# Tuning a Minibinder Against a Bacterial Histidine Phosphatase Family Protein

The starting design was a 90-residue minibinder that rested two helices and a strand against its target, a bacterial histidine phosphatase family protein.

Target sequence: MTVRVMLISPAMNAALREARFAGDAPLDDSGIRQTRSAAASVPAADRARHGPSRRCTLTADALGLRSAVDNALRDWELGRWTGARLDEVGAREPEAVAAWLADPSATPHGGESLLDLCARAGAWLDAPHTRGEGRVLAVAEPSVVRAAVVHALALPPQAFWRLDVAPLTLTELSGRSGRWNLRVGRPLAAEAGR

Starting binder: MRERLEELARRLREESGEFSIEQWVFFAGIVAREIERESGVRLDVRAEYDPDRNTVKIVNSDGSRVLFELAPDSSLEELLDFFERLARRR

Modelled complex:
């Protein structure tokens, strides 16, 4: 029995453009336009979910989804780094950043480790609501999409850092717990509306 | 200072592999602040992400000019040369 899990990363917002650890910034105007243009390209699904952040909620709304909020799809909890600029954290705390990048169990920010994130995303992916539901669609944070791929393919946690998920990218995992196939991500919309 | 930054970069790569765009943003911040400390000059730059190109632009503080662009295949030498040139102009 095969389930198809379709993960859509949220649209662009100011925090992403400014190279910040995601705070709770809304979509910017470009993100809204891109999402509206992509709405016709959303695959059919039996159930839809979205992460609780403003960007995930607003993306799901602009795509026209009747989706339920799912806290398991929340962004990586990065404690005191939340909302800060990446370059400023790197300058202020270089040894903490190095530890964070090198050690999947590290929590220098006081939030979730990489291992915690992968476990949460993996548990969501393997949960009963994805099994036997046919097609599940979720608007999920790029960090959650990356962690789900790491889990699904049984990759070493460090592979997380080598996965890029652009805004409004569709990533598909098909199969079941322990036997997932990945279709690498693609832009949800091929072209902007006219 | 260059030697210290090269050692830090080597440690980051050894633990995490080749630099992702996120790692380049972190490293650019480290380099900029080290050069400011050594030179006593503010560089007044910040990073902006371009998801379409998967690059990071180093812009002036009001964002009106792109001064440099980092991609996953960028080199540490190019970054160091850029920031050193920027500091000398001040």
């Amino acid at each position: 029995m095969t389930v198809r899990v379709m993960l859509i990363s949220p649209a662009m917002n100011a925090a992403l453009r400014e190279a910040r650890f995601a705070g709770d910034a809304p979509l910017d105007d470009s993100g809204i336009r891109q999402t509206r243009s992509a709405a016709a390209s959303v695959p059919a699904a039996d159930r839809a979910r979205h992460g609780p952040s403003r960007r995930c909620t607003l993306t799901a709304d602009a795509l026209g989804l009747r989706s339920a909020v799912d806290n398991a799809l929340r962004d990586w909890e990065l404690g005191r780094w939340t909302g800060a600029r990446l370059d400023e954290v790197g300058a202020r705390e270089p040894e903490a950043v190095a530890a964070w990048l090198a050690d999947p169990s590290a929590t220098p920010h006081g939030g979730e480790s990489l291992l915690d994130l992968c476990a949460r995303a993996g548990a969501w992916l393997d949960a009963p609501h994805t099994r036997g539901e046919g097609r599940v669609l979720a608007v999920a944070e790029p960090s959650v999409v990356r962690a789900a791929v790491v889990h699904a393919l049984a990759l070493p946690p460090q592979a997380f850092w080598r996965l890029d998920v652009a805004p409004l990218t569709l990533t598909e995992l098909s199969g079941r717990s322990g036997r997932w196939n990945l279709r690498v991500g693609r832009p949800l919309a091929a072209e902007a509306g006219r | 200072m260059r030697e210290r930054l090269e050692e830090l970069a080597r440690r980051l790569r050894e633990e995490s592999g080749e630099f992702s765009i996120e790692q380049w943003v972190f490293f650019a911040g480290i380099v900029a602040r080290e050069i400011e400390r050594e030179s006593g000059v503010r560089l007044d730059v910040r990073a902006e992400y371009d998801p379409d190109r998967n690059t990071v632009k180093i812009v002036n503080s009001d964002g009106s000019r792109v001064l440099f662009e980092l991609a996953p295949d960028s080199s540490l030498e190019e970054l160091l040369d850029f920031f050193e040139r920027l500091a000398r102009r001040r």

Helix 1 lay along target E95, A98 and A102. On helix 2, V25, F26 and I30 covered a largely nonpolar surface including target L86, P94 and V97, while E22 formed a salt bridge with target R146. Strand 1 added backbone hydrogen bonds through A47 and Y49. Throughout, residues belong to the binder unless marked as the target's.

All structures here, and every gain, loss or tie, were computed rather than measured.

## Trial 1

The first replacement was G to R at position 29, where the helix 2 glycine grazed target D87 and A91. The variant came out far behind the starting design in the prediction. It could not be placed reliably on the target, probably because arginine needed room where the helix approached most closely. The starting design remained the incumbent, the best so far.

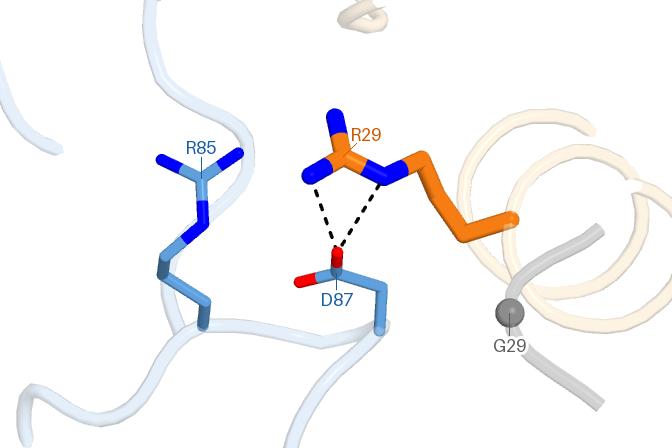
G to R at position 29, with the old residue in gray, the new one in orange and target R85 and D87 in blue. Here and below, any dashes link polar atoms that lie close in one sampled model; a bond that most other predictions lack is treated as absent in the text.

## Trial 2

This trial combined R to A at position 11, Q to S at position 23, A to E at position 47 and P to D at position 51. R11 had formed a salt bridge with target E95, Q23 had touched target L101, the A47 backbone had hydrogen-bonded to target R85 and D87, and P51 had rested on target M12 and P167.

The combination underperformed in silico. Those contacts faded or vanished, and the binder shifted. Their collective loss plausibly outweighed new packing on target L101 and W161, but no single replacement could be blamed.

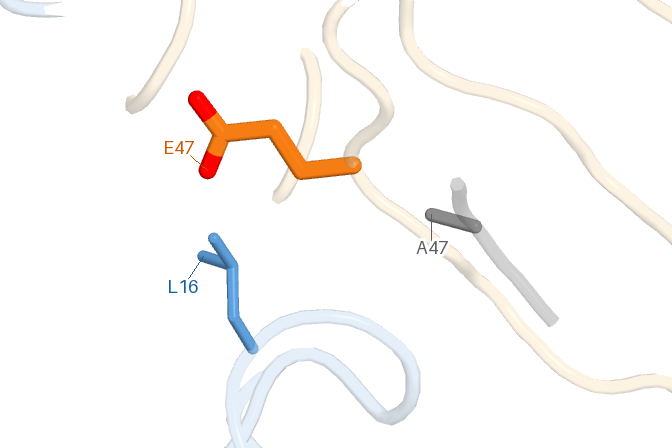
A to E at position 47 near target L16, with the old binder laid onto the new pose.

## Trial 3

S to N at position 20 changed a loop residue that only brushed target W161. The replacement was predicted to boost binding, and the variant became the incumbent. N20 hydrogen-bonded to the backbone of target W161, suggesting that its longer amide side chain reached a partner that serine could not.

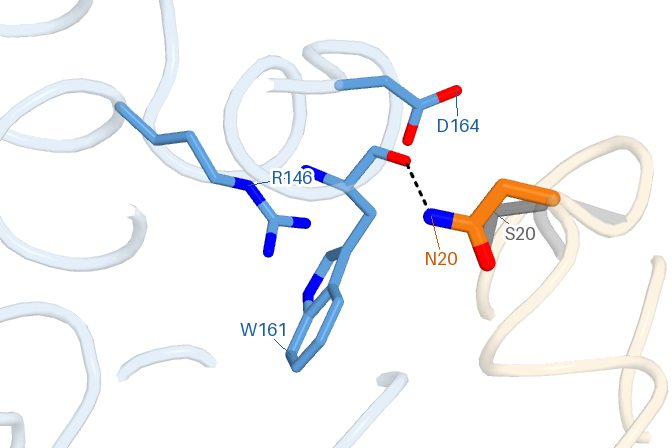
S to N at position 20, beside target R146, W161 and D164.

## Trial 4

Next came N to D at position 20, exchanging the amide bonded to target W161 for a carboxylate. This variant fell behind the incumbent in the prediction. The hydrogen bond disappeared, as did one between N54 and target D164. Aspartate's charged side chain cannot donate a hydrogen bond, and it may also have been repelled by target D164.

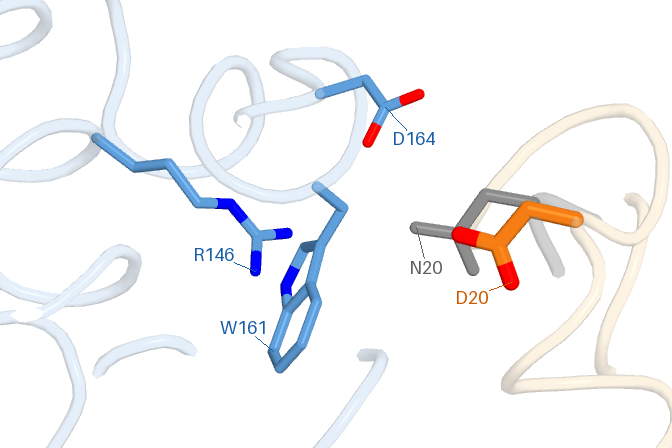
N to D at position 20, with target R146, W161 and D164.

## Trial 5

E to Q at position 22, G to S at position 29, I to V at position 30 and A to G at position 47 were made together. E22 had engaged target L86 and R146, G29 had skimmed target D87, G90 and A91, I30 had covered target G90 and P94, and the A47 backbone had bonded to target R85.

The variant underperformed severely in silico, with no dependable binding pose. Crowding at position 29 would fit trial 1, although the other replacements could have contributed.

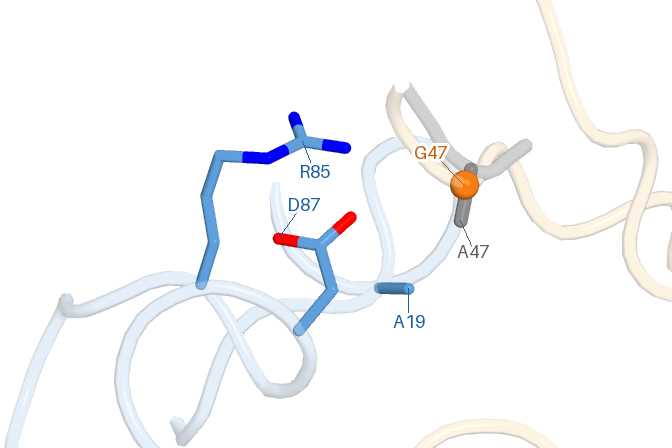
A to G at position 47, near target A19, R85 and D87.

## Trial 6

R to W at position 33 altered a helix 2 residue lying against target A91. In the prediction, the variant came out behind. Tryptophan still touched target A91, so the contacts did not explain the decline.

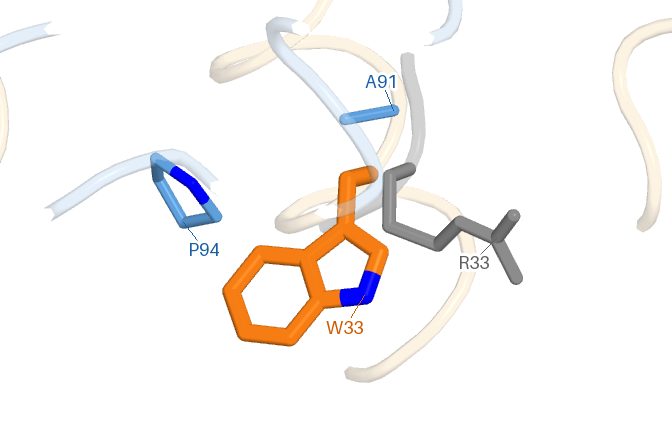
R to W at position 33, beside target A91 and P94.

## Trial 7

Y to F at position 49 removed the hydroxyl from a strand residue that contacted target L16 and R17. Predicted binding was essentially unchanged, and tyrosine stayed. F49 kept the backbone hydrogen bond with target R17 and lay against target L16, A19 and L86, so the hydroxyl appeared dispensable.

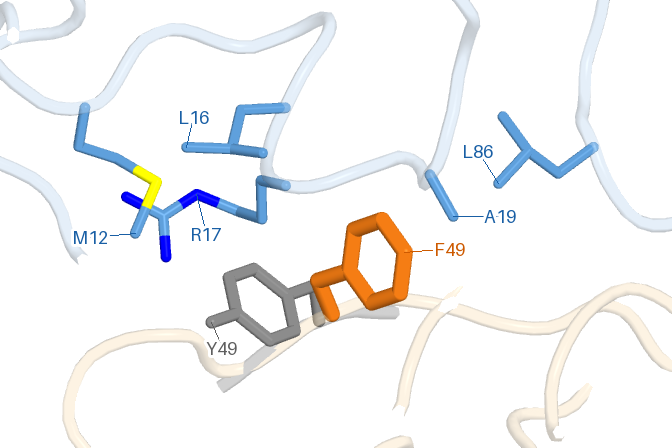
Y to F at position 49, among target M12, L16, R17, A19 and L86.

## Trial 8

A to Y at position 47 enlarged a strand residue whose backbone bonded to target R85. The variant outperformed the incumbent by a wide margin in silico and succeeded it, carrying both N20 and Y47 forward.

Y47 lay against target D87 in place of the earlier hydrogen bond, and Y49 gained contact with target M12. The ring probably filled space that alanine had left open, more than offsetting the loss of the bond from N54 to target D164.

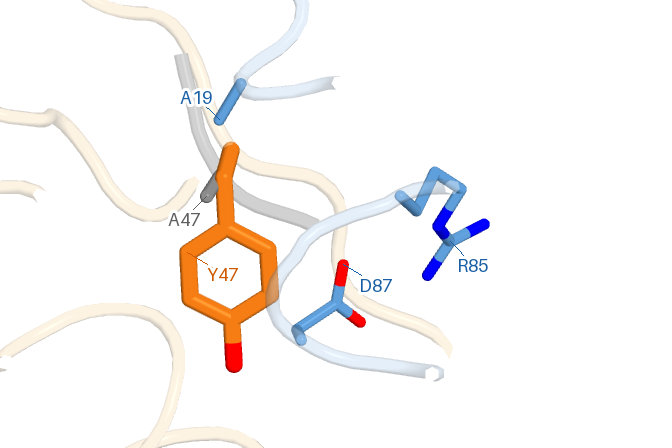
A to Y at position 47, with target A19, R85 and D87.

## Trial 9

This trial joined G to Q at position 17, F to W at position 26, G to L at position 29 and R to Q at position 46. G17 had lightly touched target R162, and G29 target D87 and A91. F26 had nestled among target F21, L86, V89, V97 and W100, while R46 had leaned on the similarly charged target R85.

The prediction put the variant far behind and yielded no trustworthy pose. Extra bulk on helix 2, particularly at position 29, was a likely but unisolated cause.

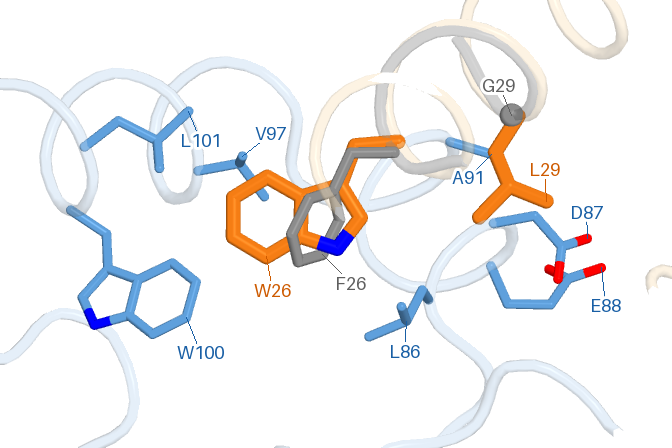
F to W at position 26 and G to L at position 29, laid onto the earlier design's pose near target L86, D87, A91, V97 and W100.

## Trial 10

E to D at position 22 shortened the side chain that touched target L86 and paired with target R146. The variant drew level in silico, so glutamate was retained. D22 kept the packing but lost the salt bridge, which suggested that the ion pair contributed little.

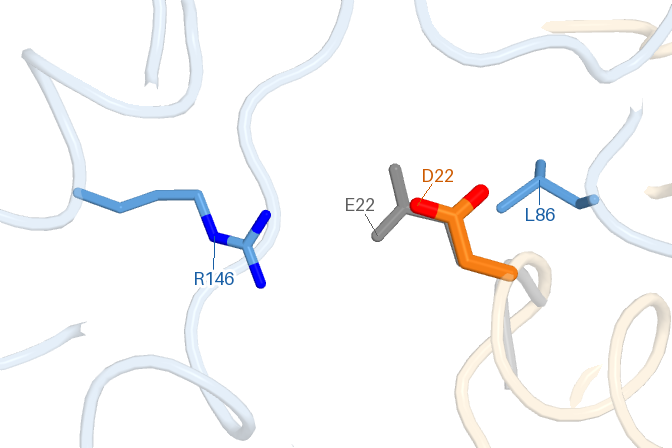
E to D at position 22, beside target L86 and R146.

## Trial 11

V to K at position 25 changed a helix 2 residue seated on target L86 and D87. The replacement was predicted to diminish binding sharply. Lysine touched target A19 and L86 but not target D87, and R46 parted from target R85. A long, charged chain probably fitted poorly in a site suited to compact valine.

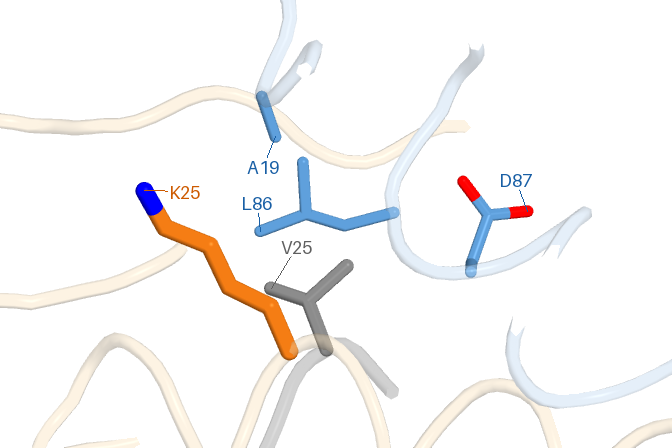
V to K at position 25, with target A19, L86 and D87.

## Trial 12

P to F at position 51 placed an aromatic ring in the loop contacting target M12 and P167. The prediction showed no appreciable change, and proline stayed. F51 additionally reached target L16 and A166, but Y49 lost target M12 and R17, so gains and losses may have cancelled.

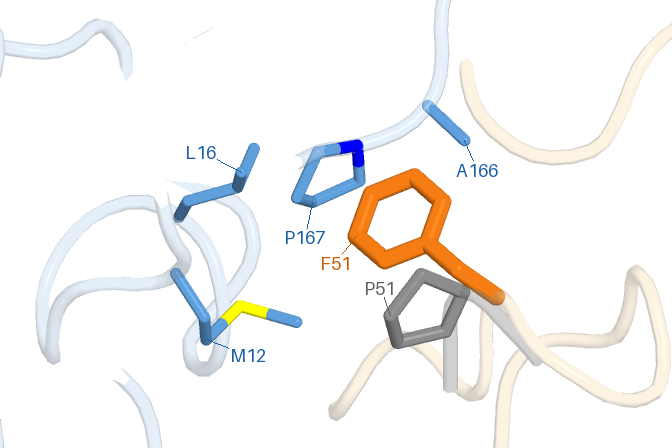
P to F at position 51, among target M12, L16, A166 and P167.

## Trial 13

Y to L at position 49 removed the ring that now lay across target M12, L16 and R17. The variant roughly matched the incumbent in silico and was not adopted. Leucine touched target A19 instead but preserved the backbone hydrogen bond with target R17. As in trial 7, that bond may have mattered more than the particular side chain.

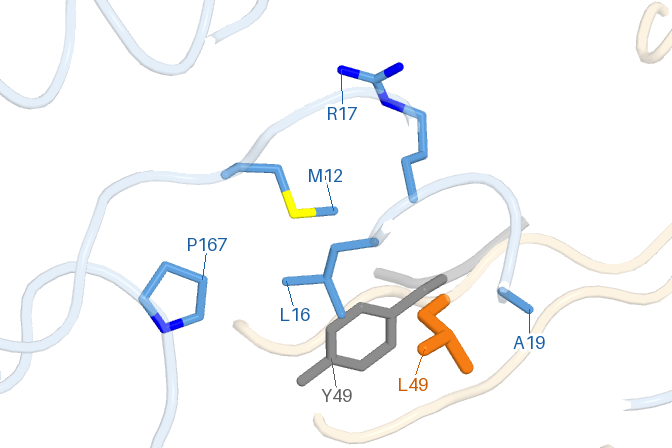
Y to L at position 49, near target M12, L16, R17, A19 and P167.

## Trial 14

F to T at position 26 shrank the residue contacting target F21, L86, V89, V97 and W100. Predicted binding held about steady, and the incumbent stood. Threonine retained only target V97. The ring was apparently less important than it looked, for reasons the contacts did not reveal.

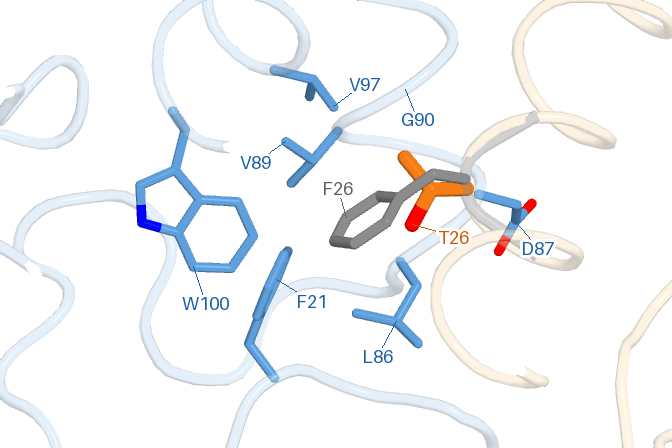
F to T at position 26, among target F21, L86, V89, V97 and W100.

## Trial 15

V to Y at position 25 substituted a ring for the valine on target L86 and D87. This variant came out far behind in the prediction. Like lysine, tyrosine touched target A19 and L86, lost target D87, and left R46 separated from target R85. The shared pattern pointed to excess size more than to charge.

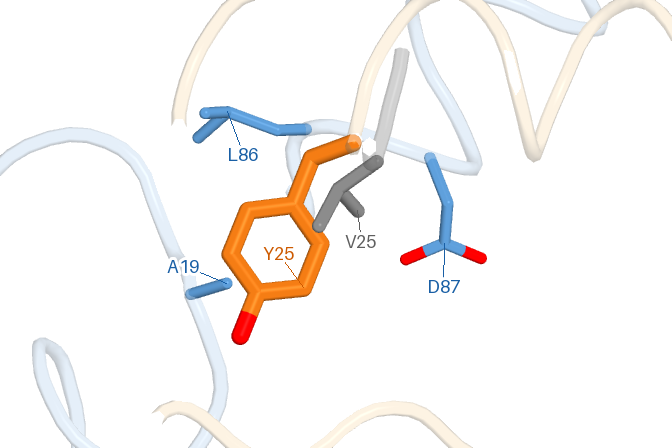
V to Y at position 25, with target A19, L86 and D87.

## Trial 16

E to L at position 6, E to K at position 15 and S to I at position 16, all in helix 1, accompanied F to I at position 26. E6 had made no lasting target contact, E15 had touched target A102, S16 had touched target W161, and F26 had occupied the patch around target L86 and V97.

The variant outperformed the incumbent in silico, and all four replacements were carried forward. L6 stayed off the interface, K15 kept target A102, and I26 retained only target L86 and V97. I16 spanned target L101 and W161, and L12 also reached target L101, although N20 lost its hydrogen bond. Better hydrophobic packing along helix 1 was a plausible explanation, but no replacement was tested alone.

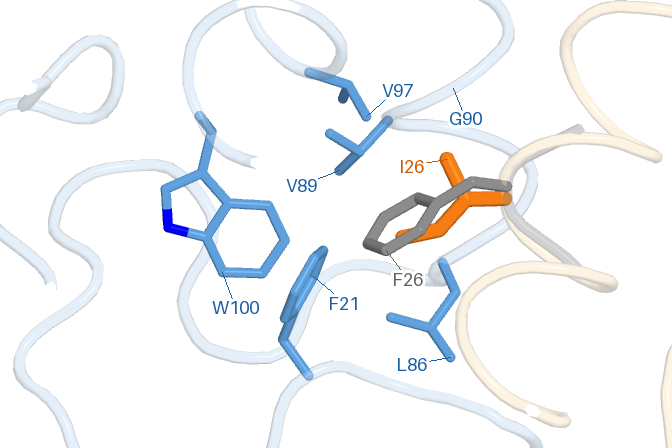
F to I at position 26, among target F21, L86, V89, V97 and W100.

## Trial 17

G to E at position 29 added a side chain where glycine skimmed target D87, G90 and A91. Binding was predicted to diminish greatly, and no reliable pose emerged. Repulsion from target D87 was possible, but the similar result with arginine made lack of space the simpler explanation.

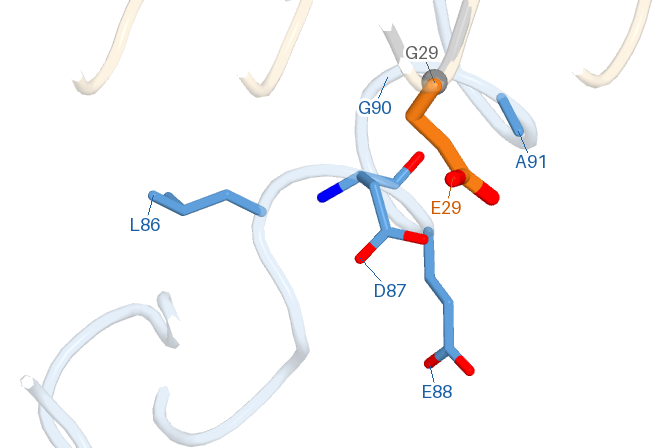
G to E at position 29, laid onto the earlier design's pose near target D87, E88, G90 and A91.

## Trial 18

K to I at position 15, I to L at position 16, G to D at position 29 and R to E at position 46 were combined. K15 had contacted target A102, I16 target L101 and W161, and R46 target R85, while G29 had grazed target D87, G90 and A91.

The variant underperformed heavily in silico and had no well-defined placement. The effects could not be separated, but the result matched that of every other variant lacking G29.

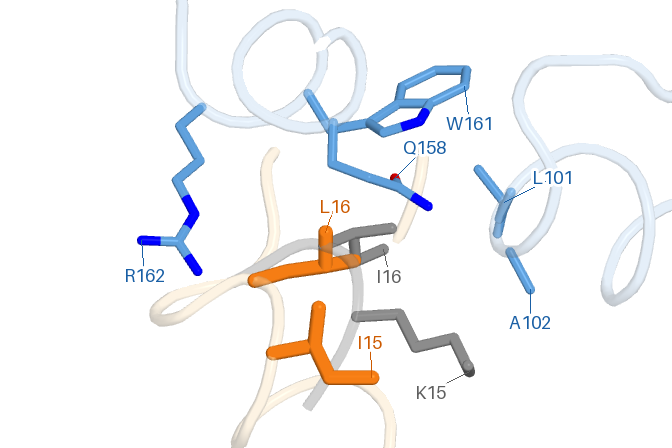
I to L at position 16 and K to I at position 15, laid onto the earlier design's pose near target L101, A102, Q158, W161 and R162.

## The resulting design

The trial 16 variant was the best overall and came out far ahead of the starting design in the prediction. It carried L6, K15, I16, N20, I26 and Y47, and its interface was modelled with confidence.

Final binder: MRERLLELARRLREKIGEFNIEQWVIFAGIVAREIERESGVRLDVRYEYDPDRNTVKIVNSDGSRVLFELAPDSSLEELLDFFERLARRR

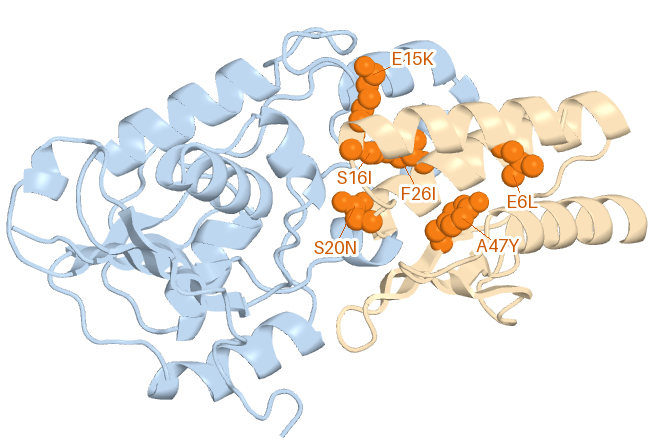
The final complex, with the target in pale blue, the binder in pale orange and the side chains that differ from the start as orange spheres.

## What the target favored

The predictions favored a close fit between helix 2 and the target stretch from L86 to A91, with glycine at position 29 and compact, nonpolar valine at position 25. Bulk was rewarded on the strand, where tyrosine at position 47 lay against target D87. Position 20 favored asparagine over serine or aspartate, although its hydrogen bond did not persist in the final model. Nonpolar packing by L12 and I16 around target L101 and W161 also appeared useful, on the evidence of a combined trial.

Other sites were permissive. Position 22 accepted either acidic residue, position 26 a smaller branched side chain, and position 51 proline or phenylalanine. Position 49 accepted tyrosine, phenylalanine or leucine, each keeping the backbone bond to target R17. The predictions argued against tryptophan at position 33 and, most strongly, against long or bulky residues at position 25 and any of the tested side chains at position 29.